# An antibody Fv against a DUF2795 domain-containing protein

The target is a DUF2795 domain-containing protein from the Terrabacteria group, possibly a single domain of it. Its site centres on a loop between helices, which offers exposed backbone and an aspartate, flanked by charged and nonpolar side chains.

Target sequence: MSETPNPIQLQKYLGGVDYPASRDELIETARKNGAPDDIVDALTNAGADSFDSPTAVSSAVSGS

Starting Fv: VH: QVQLVQSGAEVKKPGASVKVSCKASGYTFTDYLINWMRQAPGQGLEWMGWIFPKFDLAKYADKFQGRVTFTLDTSISTAYMELSRLRSDDTAVYYCARSLHYTGTIKAYWGQGTLVTVSS VL: DVVMTQSPLSLPVTLGQPASISCRSSQSLDVSEIGTRLHWYLQKPGQSPQLLIYKVSNRFSGVPDRFSGSGSGTDFTLKISRVEAEDVGVYYCMQSLHGTSTFGQGTKLEIK

Backbone model:
Amino acid sequence: MSETPNPIQLQKYLGGVDYPASRDELIETARKNGAPDDIVDALTNAGADSFDSPTAVSSAVSGS
Amino acid sequence: QVQLVQSGAEVKKPGASVKVSCKASGYTFTDYLINWMRQAPGQGLEWMGWIFPKFDLAKYADKFQGRVTFTLDTSISTAYMELSRLRSDDTAVYYCARSLHYTGTIKAYWGQGTLVTVSS
Amino acid sequence: DVVMTQSPLSLPVTLGQPASISCRSSQSLDVSEIGTRLHWYLQKPGQSPQLLIYKVSNRFSGVPDRFSGSGSGTDFTLKISRVEAEDVGVYYCMQSLHGTSTFGQGTKLEIK
């Protein structure tokens, strides 16, 4: 759990999000979808407060 | 050009199962959720859940958990809904719908509906 | 569990007159400052439902500008400025919080 999560694995837990979305909404949705702590942590530490698309989320997690 | 075409009407006896298909075209099948809804005669719309094709991963409304299964055949861009242990109050028109944007749940493109009649 | 309540359930309207449909949710549908998860659908007789308005006030492609939506929190309104014959059908509000969906009971709009 020392590495940034795989972007594909991250998106697995974000089904049902209506974009644009806030970081808090992504975290709550991920938790409700059963995301493990490393996914929640990656979203918490992402470099943006809101996201216009799944790609924007993946980029923020990978680049932060 | 987004189209969702559903299988034809079905008549079933109580206790049986039914499997409704939803063939998608005009977009990249794995990029969008497919939602399933139903509507009993003279009644309102009821959400049953969605499937996320990229991960073959489903979320079910609590009411249907344990009786409904969503599956896929990505080689023919088709989603399936199977409802088991049918009862007469499962008589309804069943709809599939694709989300408006990405993997959201705003249902923008709907199939034509499939009537499932459950009677003894 | 979010409960969606529409009023009225039956709405007879004279052609050319305005119509207004209310939708109330049991909890706030606001998501931060970025949007509100409330949407409107129309099901014309014998047809599949069609998206009218998403996120309170955004008209879907092809929806006439006589349709407008408003509201926030738990209280929402769909308005039709001048009802036309093609507007007949059942109107549903829907919430989409947290990957789930709930429809209101429907409002049947008829020409009287």

Residues are numbered sequentially along each chain; binder positions carry the label VH or VL. All structures and binding effects described here are computed, and none has been measured. Each variant is made from and compared with the reference, the best design up to that point.

## VL His98Lys

VL His98Lys is predicted to diminish binding. In CDR-L3, the histidine hydrogen-bonds to target Glu28 and rests against both Glu28 and Lys32. Lysine keeps that packing and forms a salt bridge with Glu28, while VL Arg37 stops packing against target Asp18. A positive charge beside target Lys32 may cost more than the ion pair returns.

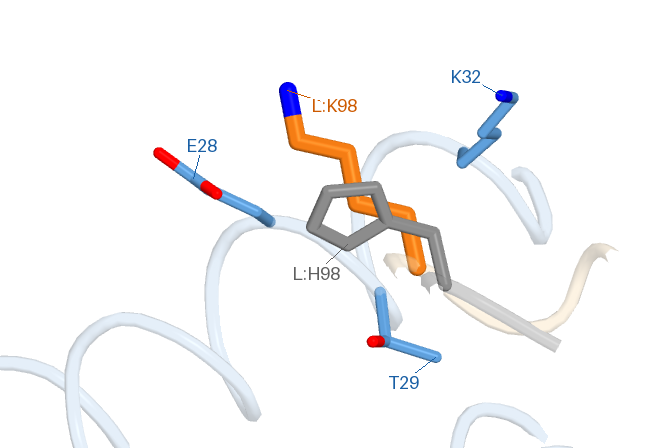
VL His98Lys, with the old side chain in gray, the new one in orange, and target Glu28, Thr29 and Lys32 in blue. The close-ups each come from a single predicted structure, whose polar contacts are dashed; the text goes by what most predictions agree on, which may be fewer bonds.

## VL Ser32Asn

Predicted binding is essentially unchanged by VL Ser32Asn. The CDR-L1 serine only grazes target Ser22, whereas asparagine forms a hydrogen bond with it. That bond may simply replace one to water, and the mutation is not kept.

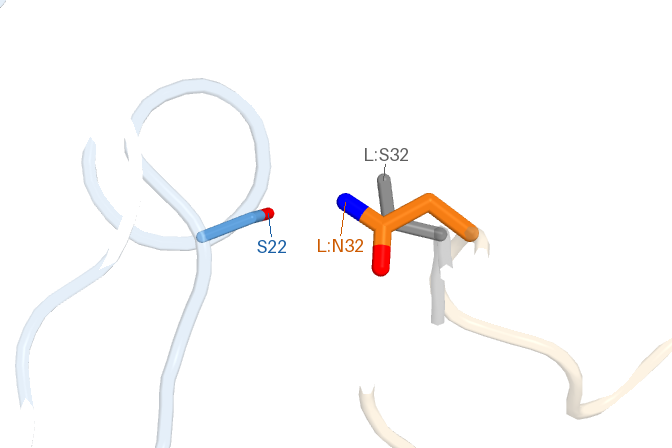
VL Ser32Asn beside target Ser22.

## VH Phe55Asp

VH Phe55Asp is predicted to diminish binding sharply. The CDR-H2 phenylalanine lies against Ile8, Gln11 and Lys12 of a target helix, and no reliable placement emerges for the aspartate. Although Lys12 might seem to invite an acid, this patch probably rewards covering its nonpolar atoms.

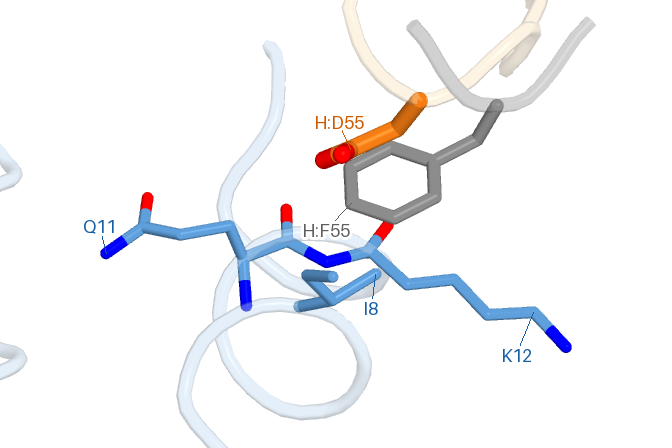
VH Phe55Asp with target Ile8, Gln11 and Lys12.

## VH Ile106Leu + VL Ile34Lys

Together, VH Ile106Leu + VL Ile34Lys are predicted to diminish binding. VH Ile106, in CDR-H3, touches target Asp18 and hydrogen-bonds to it through its backbone, while VL Ile34, in CDR-L1, covers target Ala21 and Ser22. The positions of both replacements are uncertain. Altered branching, added charge or both could be responsible.

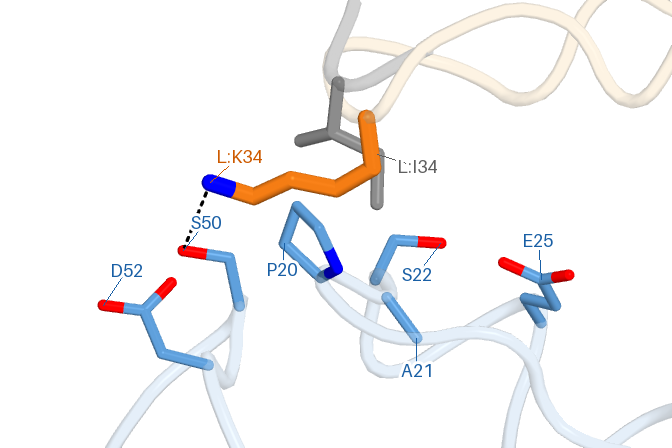
VL Ile34Lys near target Pro20, Ala21, Ser22 and Glu25.

## VH Phe55Val

With VH Phe55Val, binding is predicted to diminish. Valine preserves nonpolar character, but is plausibly too short to span target Ile8, Gln11 and Lys12 as the ring does. Its own contacts cannot be assigned with confidence.

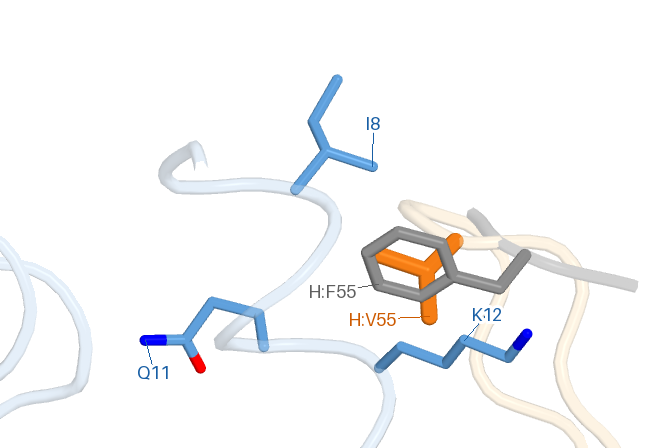
VH Phe55Val with target Ile8, Gln11 and Lys12.

## VH Phe55Met + VL Lys55Phe

The pair VH Phe55Met + VL Lys55Phe is predicted to diminish binding. Methionine replaces the ring on the target helix with a flexible chain. In CDR-L2, phenylalanine removes the amine that hydrogen-bonds to the backbone of target Tyr19. Neither new residue is reliably placed, and their effects cannot be separated.

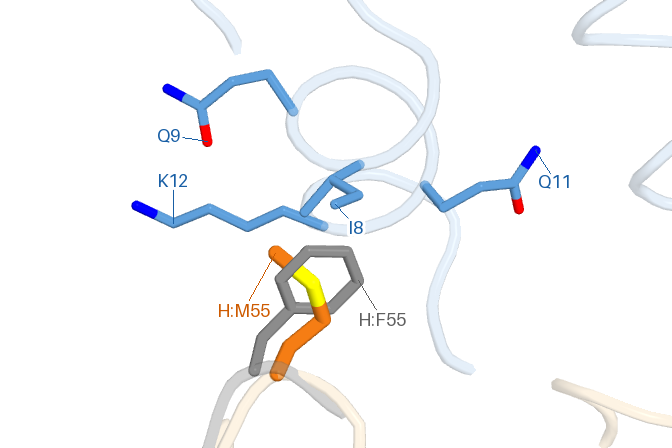
VH Phe55Met beside target Ile8, Gln9, Gln11 and Lys12.

## VL Val31Ile

VL Val31Ile leaves predicted binding about the same. Either side chain at this CDR-L1 position leans on target Glu25, and the extra carbon finds no new partner. The starting design remains the reference.

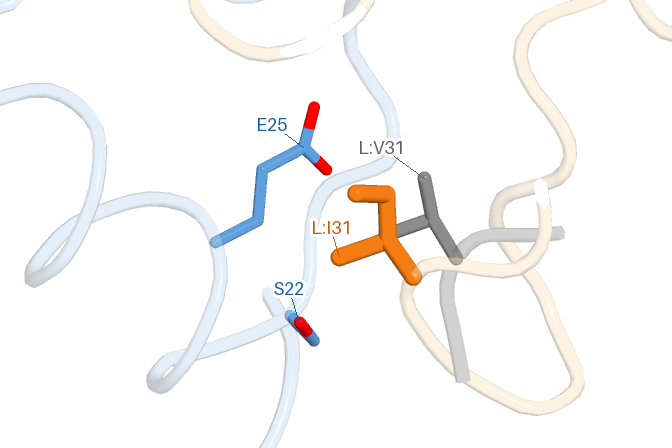
VL Val31Ile near target Ser22 and Glu25.

## VL Ile34Val + VL His98Phe

The combination VL Ile34Val + VL His98Phe is predicted to boost binding. Valine retains the contacts of isoleucine with target Ala21 and Ser22. Phenylalanine gives up the histidine's hydrogen bond to target Glu28, but lies across Glu25 as well as Glu28 and Lys32. The hydrocarbon stems of these charged residues may suit a nonpolar ring, although this variant alone cannot apportion the gain. Both mutations enter the reference.

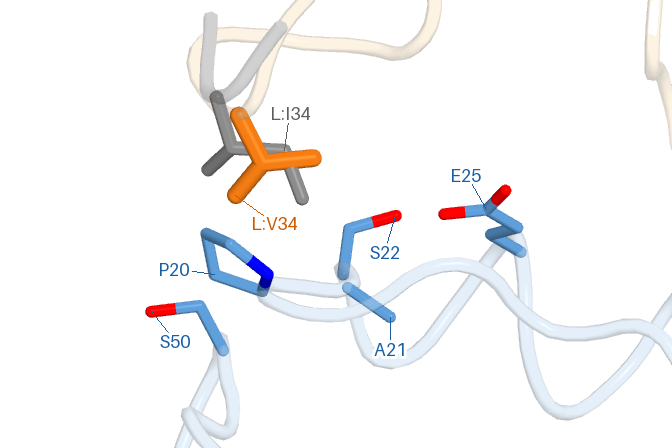
VL Ile34Val with target Pro20, Ala21 and Ser22.

## VL Val34Ile

The reversion VL Val34Ile makes little difference to predicted binding. Isoleucine reaches target Pro20 in addition to Ala21 and Ser22, with no evident benefit. Because this variant differs from the start only by VL His98Phe, it points to that ring as the source of the preceding gain. The reference keeps valine.

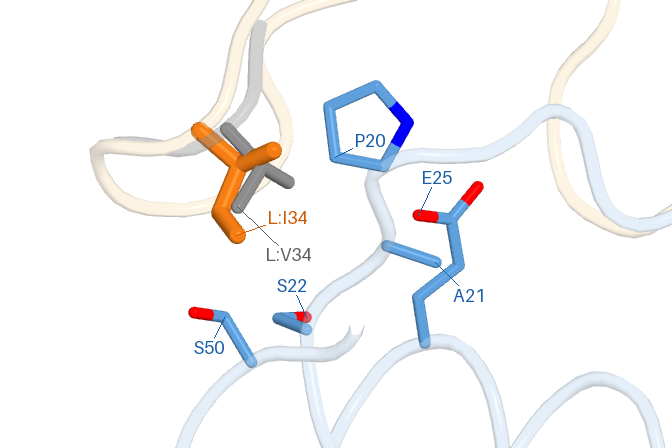
VL Val34Ile with target Pro20, Ala21 and Ser22.

## VH Gly104Ile

VH Gly104Ile is predicted to diminish binding greatly. The CDR-H3 glycine forms a main-chain hydrogen bond with the backbone of target Val17. A bulky, branched side chain may hinder so close an approach, though the geometry with isoleucine is too uncertain to confirm this.

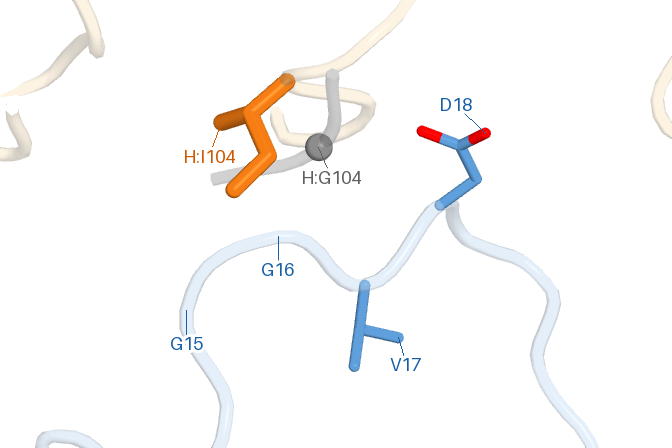
VH Gly104Ile alongside target Gly15, Gly16, Val17 and Asp18.

## VH Trp50Ser

Binding is predicted to diminish steeply with VH Trp50Ser. The CDR-H2 tryptophan covers target Gly15 and Gly16, whereas serine makes no lasting contact. Elsewhere, VH Thr103 gains a backbone hydrogen bond with target Val17, and VH Tyr102 loses touch with target Ser53. Glycines leave their peptide groups accessible, and a broad ring probably fits that surface in a way serine cannot.

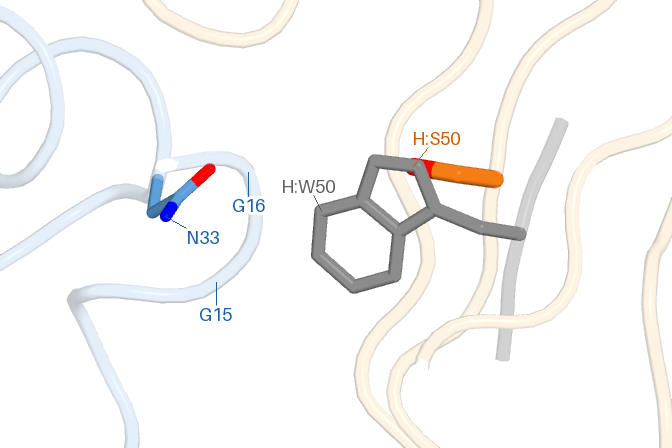
VH Trp50Ser with target Gly15, Gly16 and Asn33.

## VH Tyr102Arg + VH Thr105Tyr

VH Tyr102Arg + VH Thr105Tyr, both in CDR-H3, are predicted to diminish binding severely. In the reference, the tyrosine meets target Tyr19, Ser53 and Pro54, and the threonine backbone hydrogen-bonds to target Asp18. Neither replacement has a dependable modelled position, so the contacts do not reveal which does the damage.

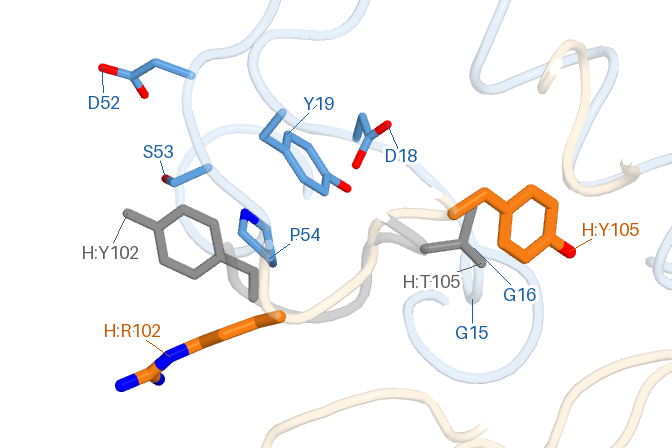
VH Tyr102Arg + VH Thr105Tyr near target Asp18, Tyr19, Ser53 and Pro54.

## VH Ile106His

For VH Ile106His, the prediction is greatly diminished binding. Histidine still touches target Asp18, but the backbone hydrogen bond to that residue disappears. A polar ring may fit poorly in place of the aliphatic side chain and shift CDR-H3, though the contact change is modest for so large an effect.

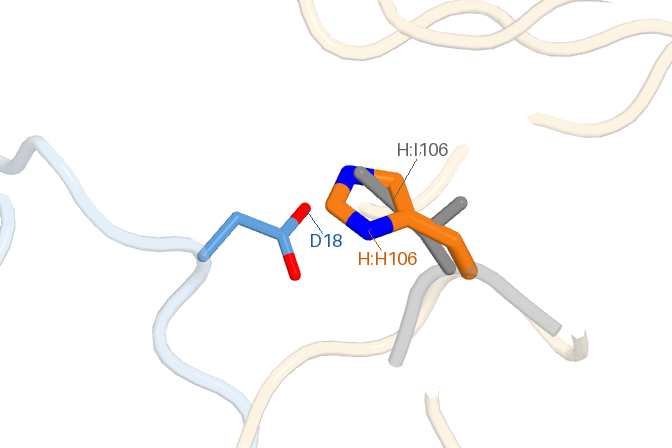
VH Ile106His beside target Asp18.

## VH Gly104Thr

VH Gly104Thr is predicted to diminish binding. Threonine preserves the backbone bond to target Val17 and adds packing against Asp18. VH Trp50 also reaches target Asn33, and VL Arg37 forms a salt bridge with Asp18. Against this, VH Ile106 loses its backbone bond to Asp18, and VH Tyr102 its contact with target Ser53. As with isoleucine, a branched side chain may strain a loop conformation that suits glycine.

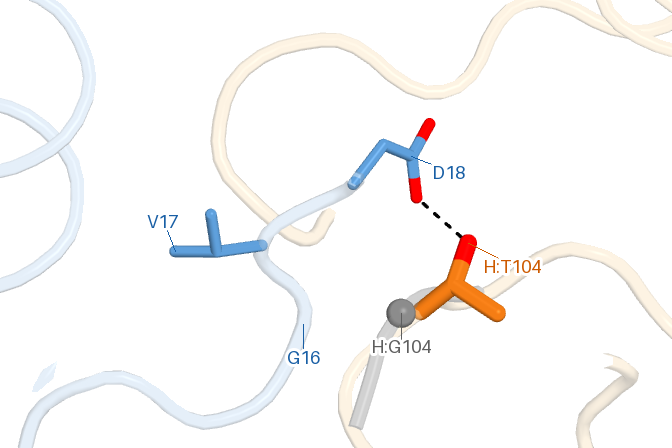
VH Gly104Thr alongside target Gly16, Val17 and Asp18.

## VH Leu57Phe

VH Leu57Phe is predicted to boost binding and is carried forward. The CDR-H2 leucine contacts only target Lys12, while phenylalanine extends to Tyr13 and Asn33. VH Trp50 also gains contact with Asn33. The broader packing appears to outweigh the lost contact of VH Tyr102 with target Ser53 and the lost hydrogen bond from VL Ser96 to target Asp18.

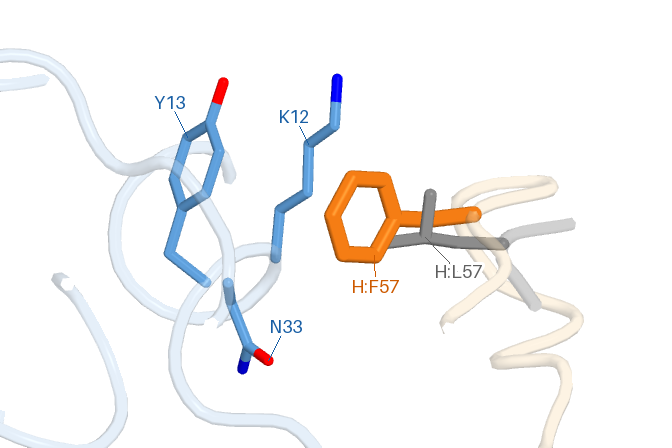
VH Leu57Phe with target Lys12, Tyr13 and Asn33.

## The resulting Fv

The best design carries VH Leu57Phe + VL Ile34Val + VL His98Phe. It is predicted to bind far better than the start, with moderate confidence in the modelled interface.

Final Fv: VH: QVQLVQSGAEVKKPGASVKVSCKASGYTFTDYLINWMRQAPGQGLEWMGWIFPKFDFAKYADKFQGRVTFTLDTSISTAYMELSRLRSDDTAVYYCARSLHYTGTIKAYWGQGTLVTVSS VL: DVVMTQSPLSLPVTLGQPASISCRSSQSLDVSEVGTRLHWYLQKPGQSPQLLIYKVSNRFSGVPDRFSGSGSGTDFTLKISRVEAEDVGVYYCMQSLFGTSTFGQGTKLEIK

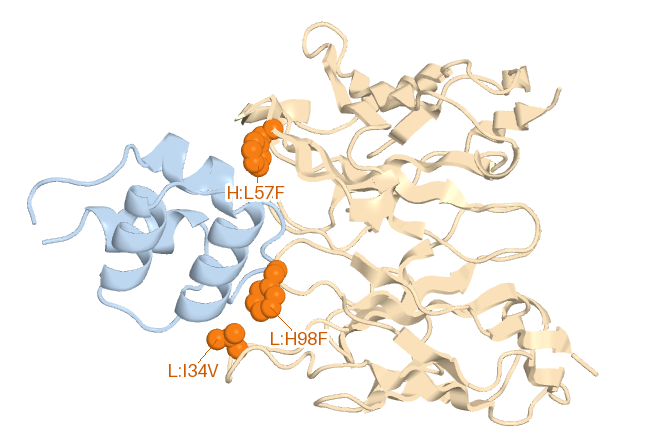
The whole final complex, with the target in pale blue, the binder in pale orange, and the side chains that differ from the start as orange spheres.

## What the target asks of a binder

At the centre, the predictions favor a CDR-H3 whose backbone, from VH Thr103 to Thr105, hydrogen-bonds to target Gly16, Val17 and Asp18. Glycine is preferred at VH 104 and isoleucine at VH 106. Alongside, VL Arg37 and VL Lys55 bond to the backbone of the same target loop, and the arginine pairs with target Glu25, although neither residue is tested alone.

Around this polar centre, they favor aromatic rings: VH Trp50 over the target's glycines, VH Phe55 on Ile8, Gln11 and Lys12, VH Phe57 on Lys12, Tyr13 and Asn33, and VL Phe98 across Glu25, Glu28 and Lys32. Valine and isoleucine serve about equally at VL 31 and VL 34.

The predictions disfavor shrinking the rings at VH 50 and VH 55, adding a branched side chain at VH 104, and placing histidine at VH 106. They also disfavor aspartate at VH 55 and lysine at VL 98, despite the opposite charges nearby. On these helical faces, covering charged side chains with a ring appears to serve better than pairing with their charges.